Antibody substitutions against a BON domain-containing protein

The target is a BON domain-containing protein: MRYEIRVEGHLSETLAKAFPELSRVEMSGQTVLYGPVVDEAHLYGLLARCQSLGLRVVEMRRLPE

The starting antibody Fv has a heavy chain (HC) and a light chain (LC), each numbered sequentially: VH: QVQLVQSGAEVKKPGASVKVSCKASGYTFTDYDINWMRQAPGQGLEWMGWIDTFSGRTKYADKFQGRVTFTLDTSISTAYMELSRLRSDDTAVYYCARILSIPYGFDYWGQGTLVTVSS VL: DVVMTQSPLSLPVTLGQPASISCRSSQSLSENNGVNLLHWYLQKPGQSPQLLIYKASERASGVPDRFSGSGSGTDFTLKISRVEAEDVGVYYCMQNRHGPPTFGQGTKLEIK

Predicted complex (target, then binder):
Amino acid sequence: MRYEIRVEGHLSETLAKAFPELSRVEMSGQTVLYGPVVDEAHLYGLLARCQSLGLRVVEMRRLPE
Amino acid sequence: QVQLVQSGAEVKKPGASVKVSCKASGYTFTDYDINWMRQAPGQGLEWMGWIDTFSGRTKYADKFQGRVTFTLDTSISTAYMELSRLRSDDTAVYYCARILSIPYGFDYWGQGTLVTVSS
Amino acid sequence: DVVMTQSPLSLPVTLGQPASISCRSSQSLSENNGVNLLHWYLQKPGQSPQLLIYKASERASGVPDRFSGSGSGTDFTLKISRVEAEDVGVYYCMQNRHGPPTFGQGTKLEIK
Repeated sequence: MRYEIRVEGHLSETLAKAFPELSRVEMSGQTVLYGPVVDEAHLYGLLARCQSLGLRVVEMRRLPE
Repeated sequence: QVQLVQSGAEVKKPGASVKVSCKASGYTFTDYDINWMRQAPGQGLEWMGWIDTFSGRTKYADKFQGRVTFTLDTSISTAYMELSRLRSDDTAVYYCARILSIPYGFDYWGQGTLVTVSS
Repeated sequence: DVVMTQSPLSLPVTLGQPASISCRSSQSLSENNGVNLLHWYLQKPGQSPQLLIYKASERASGVPDRFSGSGSGTDFTLKISRVEAEDVGVYYCMQNRHGPPTFGQGTKLEIK
């Protein structure tokens, strides 16, 4: 499975290291995280990681395989 | 059959405003961002900004900040671009294009809308 | 803003011969996993642009395999193995690695 997760603002280098499995691009005042997600547990773990780090998830999209 | 259909050509005087529509069909409108580009006669492509069709969030290129506004009517799968205080160097073909996510590029474009600004 | 420089700006080609277009960027277009966010478009005469190549080397749906893209970092190439009459138009590279997205100035491909 592939997903895109948009979070508000810029990720510091330290916070970016919390998502080594995802590509990231800063665009238009948001950070766009995208890449492979192994299963639903991985997806929910990514969202929980965002929450525990205080990141505001503004959008999530499923991408084509 | 994905399609972006833009409103027709416009002739405007300096100082006026123009509003161009971009109606999407054949896909879920809120799954793709809409970007706006323009192309002056005989020139290359220039990015004007984008709108997130899900959230309504916008970003405008610095050159157009304060003169351009993007809006949506999601009930009819339509994006709008309004450019104010027109001047002769705003004469161009204006395009909408969709993008799913950053790595996929602008995969479908509208047919273009010629806006002519002349006295 | 990232400056995108194409060469040549004008490319006359004999039908059936190969063509090559260069695109250079003022900054690396690679993201942290090595994906290059560089895309190629063709604008045929009187038409809107159409996507040819995304992520430097992936052909868009319906694009013939005579089109190929390569390169990484700051240097990218679009190749057409055998030019056909329908390939006439202006070719643009575009980057969206860094905000704002920016285009090259275009390469006009013409048949000699």

Every structure and effect described here comes from a computed prediction of the interface, not from measurement.

What does HC L100W/LC N32Y do to the starting template? Predicted affinity falls sharply. HC L100 in CDR-H3 rests against target L63 and P64, while LC N32 in CDR-L1 hydrogen-bonds to the backbone of target L22 and R24. Aromatic rings may crowd either site, but the mutant cannot be placed reliably.

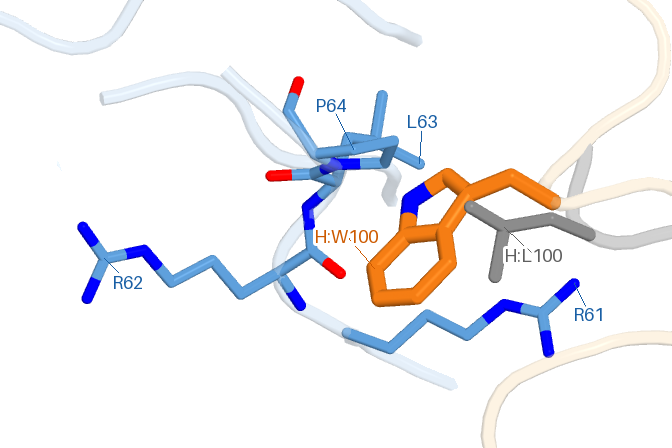
HC L100W is shown with the old side chain gray, the new one orange and target R61, R62, L63 and P64 blue. Throughout, dashed lines are the polar contacts of just the one model drawn; the description keeps to bonds found in a majority of the models.

How does LC N32T/R97K fare? It is predicted to bind far more weakly. LC R97 in CDR-L3 only grazes target V25 and M27, so losing the hydrogen-bonding amide of LC N32 seems the likelier cause, though neither substitution is tested alone.

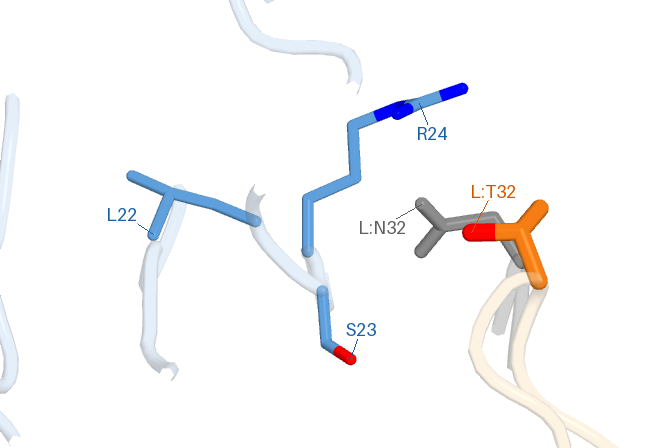
LC N32T is overlaid on the template's pose beside target L22, S23 and R24.

What follows from HC S101G in CDR-H3? Predicted affinity falls steeply. The serine hydrogen-bonds to target E4 and lies against target L63. Glycine has no hydroxyl and may also loosen the loop; no dependable bound arrangement emerges.

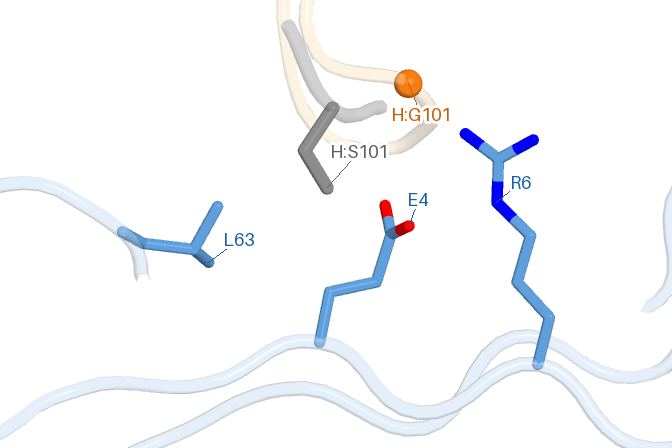
HC S101G is overlaid on the template's pose near target E4, R6 and L63.

What is the effect of HC R57Y/L100Y? The mutant is predicted to bind more weakly. HC R57 in CDR-H2 forms a salt bridge with target E8, which tyrosine cannot reproduce, and a ring at HC 100 may fit less well against target L63 and P64. The new contacts are uncertain, and either change could be responsible.

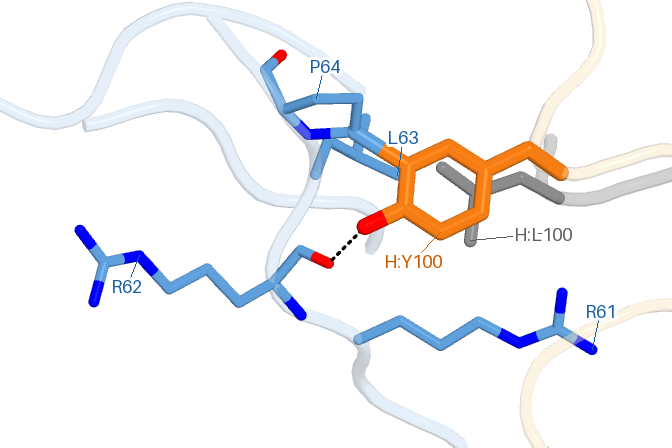
HC L100Y appears with target R61, R62, L63 and P64.

How does LC P101W in CDR-L3 compare with the template? Its predicted affinity falls a long way. The proline only brushes target M27, and the mutant's placement is unclear, so contacts do not explain this. Proline may shape the loop, or tryptophan may lack room.

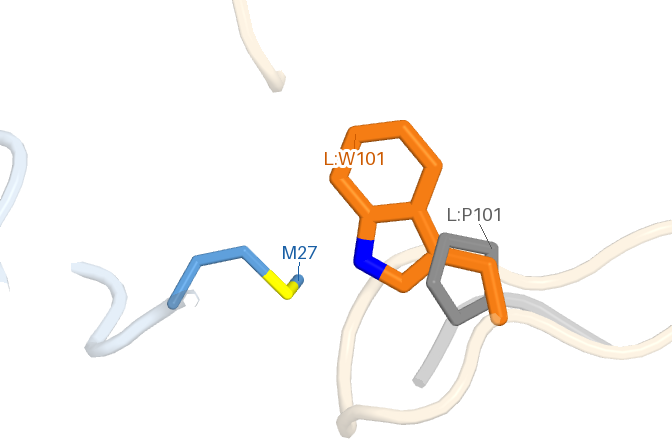
LC P101W is overlaid on the template's pose beside target M27.

What does HC K59Q in CDR-H2 do? Predicted affinity rises, and this mutant becomes the template. Glutamine lies against target S28 just as lysine does. HC W50 loses its hydrogen bond to target S28 but gains contact with target M27, and LC E31 settles against target S23. These shifts may account for the gain.

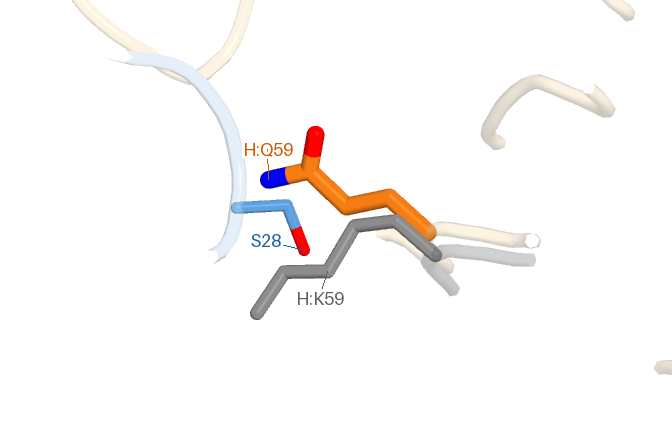
HC K59Q appears beside target S28.

What happens with HC Y104W/LC N32S? The mutant is predicted to bind much more weakly. HC Y104 in CDR-H3 sits against target L63, where tryptophan may be too large, and serine may be too short to reach the target backbone as LC N32 does. No reliable structure distinguishes these possibilities.

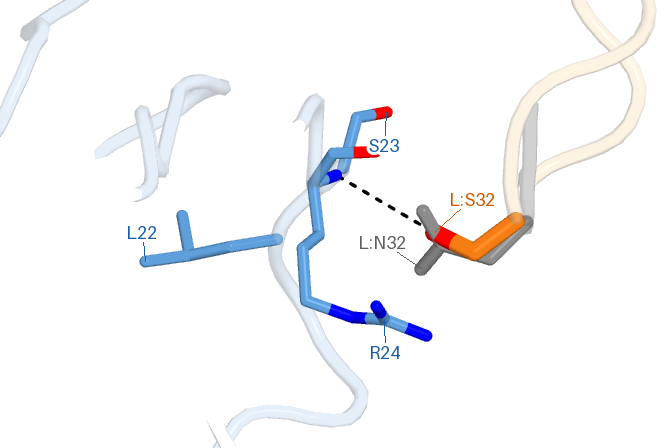
LC N32S appears with target L22, S23 and R24.

How does HC R57N/P103T fare? Predicted affinity falls sharply. Asparagine lacks the charge that pairs HC R57 with target E8, and threonine replaces a rigid CDR-H3 proline resting on target Y34. Either loss could matter, and the mutant's own contacts remain unresolved.

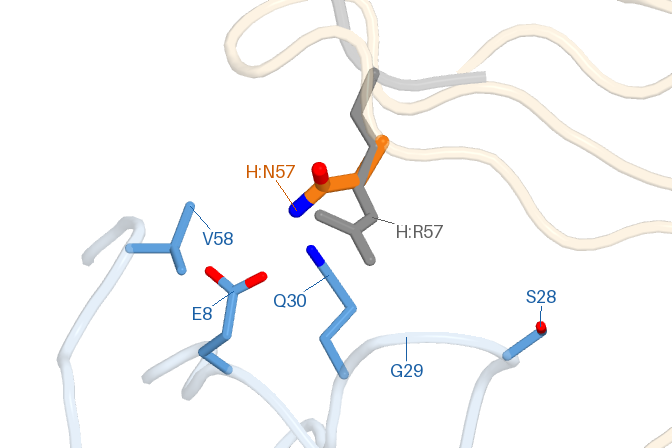
HC R57N appears with target E8, S28, G29, Q30 and V58.

What is the effect of HC Q59K/LC N33K? The mutant is predicted to bind more tightly and becomes the template. HC 59 returns to its original lysine, still against target S28. In CDR-L1, LC N33 hydrogen-bonds to target S23 and the L22 backbone; lysine instead bonds to the target P20 backbone and lies along target E21, L22 and S23. Its length probably suits this stretch of the target. With HC 59 restored, LC N33K alone accounts for the gain over the start.

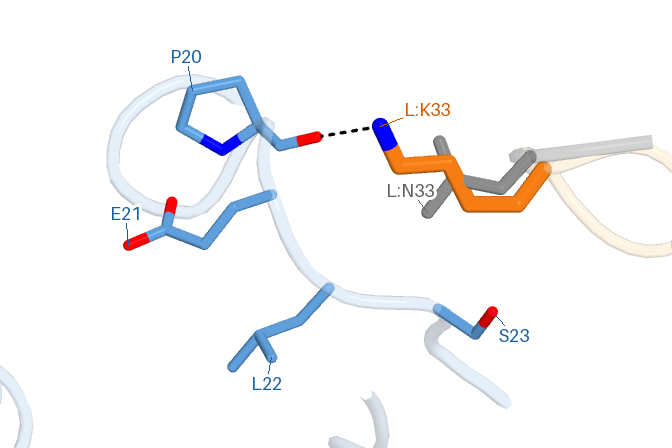
LC N33K appears with target P20, E21, L22 and S23.

What follows from LC N32D? Predicted affinity falls steeply. Aspartate keeps the hydrogen bond to the target R24 backbone and adds a salt bridge with that residue, but loses the bond to the target L22 backbone and the close fit against target S23 and R24. Asparagine's ability to donate a hydrogen bond appears to matter more than a charge pair.

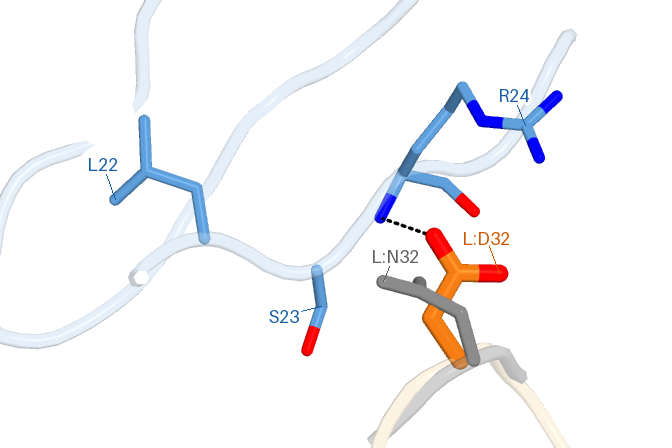
LC N32D appears with target L22, S23 and R24.

How does LC G99K in CDR-L3 compare? It is predicted to bind far more weakly. Glycine hardly reaches target M27, whereas lysine forms a salt bridge with target E26, and HC W50 and I102 gain contact with target M27. Added contacts do not explain the loss; the loop may need glycine's backbone freedom.

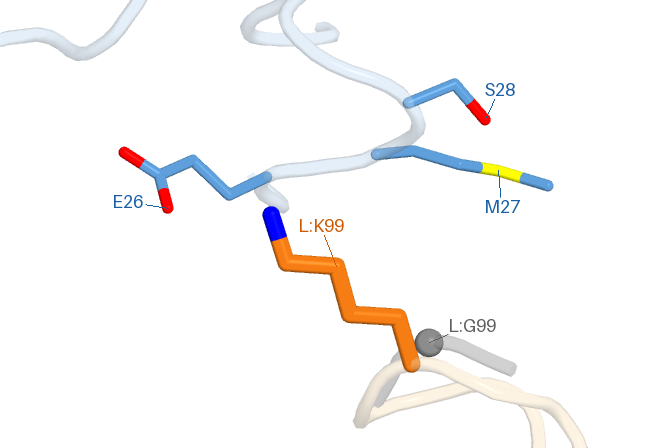
LC G99K appears with target E26, M27 and S28.

What does HC D52N/R57N do in CDR-H2? Predicted affinity falls greatly. HC D52 gives up salt bridges with target R6 and R61 for a hydrogen bond to target E59, while HC 57 loses its hold on target E8, S28 and Q30. Removing the like-charge clash with target E59 apparently cannot offset the combined losses.

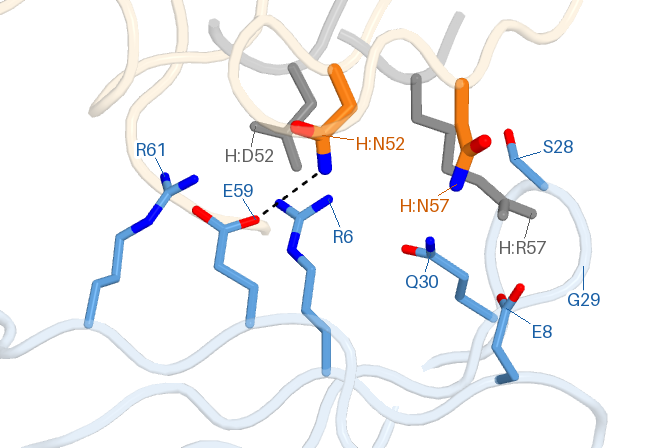
HC D52N/R57N appears with target R6, E8, S28, Q30, E59 and R61.

What happens with HC R57N/LC N32D? This pair is predicted to bind much more weakly. HC N57 merely skims target Q30 and V58, with no bridge to target E8. LC D32 keeps only its bond to the target R24 backbone, and neighbouring LC E31 loses its hydrogen bond to target Y34. Since LC N32D is costly alone, the share due to HC R57N is unclear.

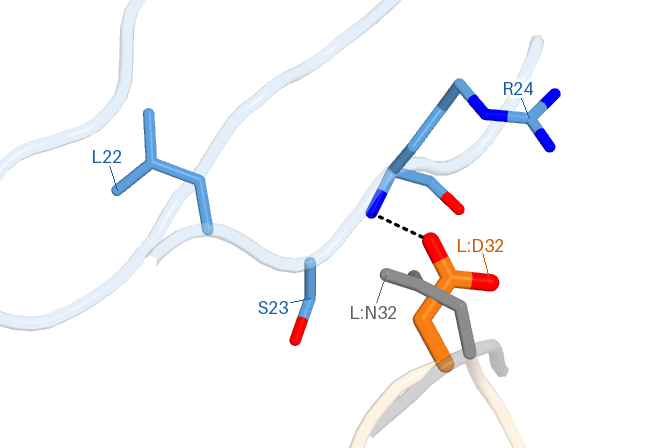
LC N32D is drawn beside target L22, S23 and R24.

How does HC Y104I/LC N32V fare? Predicted affinity falls far below the template's. HC Y104 now lies against target L63 and P64 and hydrogen-bonds to the latter's backbone, while LC N32 bonds to the backbone of target L22 and R24. Branched, nonpolar side chains probably replace these polar ones poorly, although the mutant's position is uncertain.

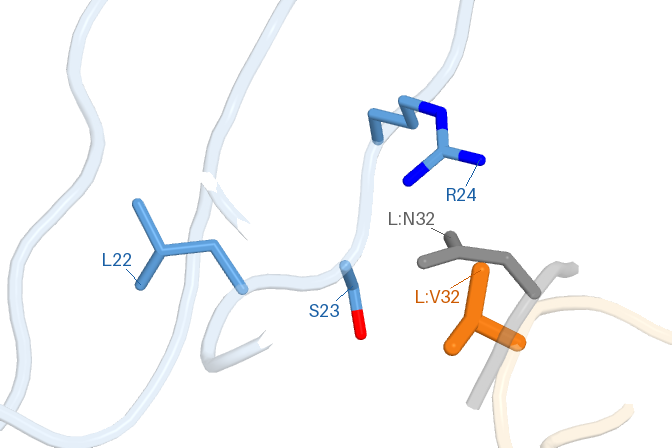
LC N32V is overlaid on the template's pose near target L22, S23 and R24.

What is the effect of HC R57N/LC K33Y? The mutant is predicted to bind far more weakly. It removes both the charged partner of target E8 and the flexible lysine running along target P20 to S23. Without a trustworthy bound structure or either change tested alone, the cause stays open.

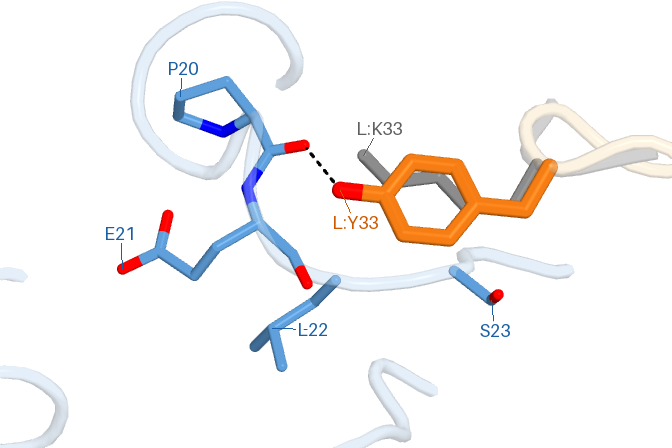
LC K33Y appears with target P20, E21, L22 and S23.

What follows from LC K33H? Predicted affinity falls sharply. Histidine still bonds to the target P20 backbone and touches target L22, and it hydrogen-bonds to target S23, but it no longer lies against target E21 and S23. HC R57 also loses its bond to the target S28 backbone. A short, mostly neutral ring may suit the acidic target E21 less well than lysine does.

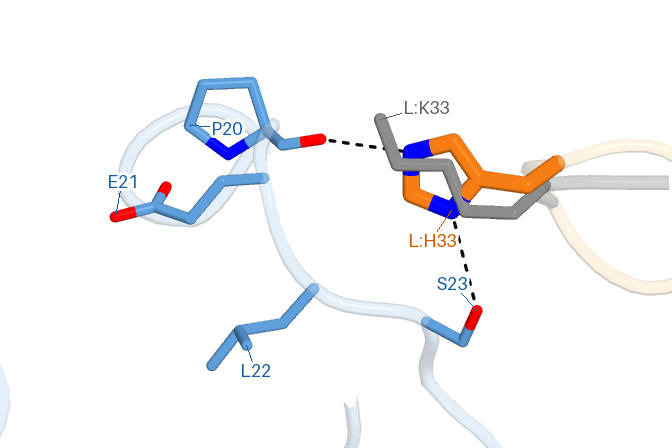
LC K33H appears with target P20, E21, L22 and S23.

What does HC D52E do? The mutant is predicted to bind much more weakly. Glutamate keeps the salt bridge with target R6 but loses the one with target R61, and it stays close to the like-charged target E59. The charge is unchanged, so side-chain length seems to be what matters.

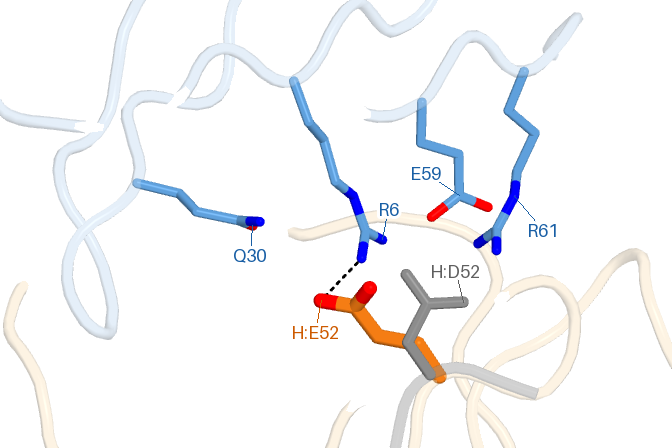
HC D52E appears with target R6, Q30, E59 and R61.

The best design overall differs from the start only by LC N33K: VH: QVQLVQSGAEVKKPGASVKVSCKASGYTFTDYDINWMRQAPGQGLEWMGWIDTFSGRTKYADKFQGRVTFTLDTSISTAYMELSRLRSDDTAVYYCARILSIPYGFDYWGQGTLVTVSS VL: DVVMTQSPLSLPVTLGQPASISCRSSQSLSENKGVNLLHWYLQKPGQSPQLLIYKASERASGVPDRFSGSGSGTDFTLKISRVEAEDVGVYYCMQNRHGPPTFGQGTKLEIK

It is predicted to bind far more tightly than the starting antibody, with moderate confidence in the modelled interface.

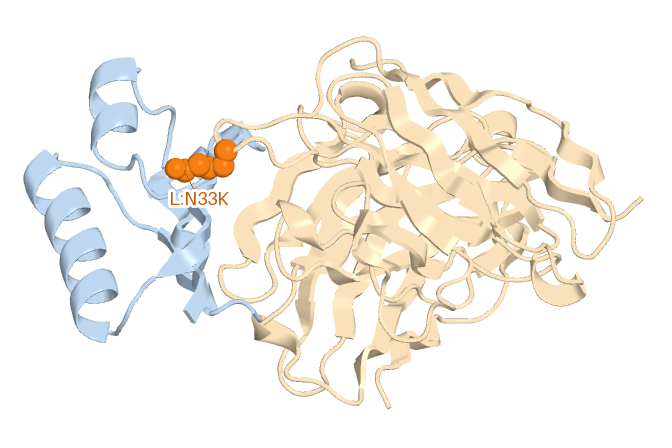
The final complex is shown with the target pale blue, the antibody pale orange and the LC N33K side chain as orange spheres.

What, then, does this target want from a binder? The predictions favor matched charges across its strands: HC D33 and a short, acidic HC D52 facing target R6 and R61, and probably HC R57 facing target E8. In CDR-H3 they favor the small hydroxyl side chain of HC S101 beside target E4. Around it, HC L100 and Y104 cover target L63 and P64, while the nonpolar HC I102 and P103 cover target V25, V32 and Y34, though none of these is changed alone.

In CDR-L1, the predictions favor a neutral amide at LC 32 to bond with the target backbone and a long, flexible lysine at LC 33 along target P20 to S23. HC 59 accepts lysine or glutamine. They disfavor replacing LC N32, stripping the charges from HC D52 and R57 together, and putting large side chains at LC G99 or P101. A new salt bridge is not by itself enough to raise predicted affinity.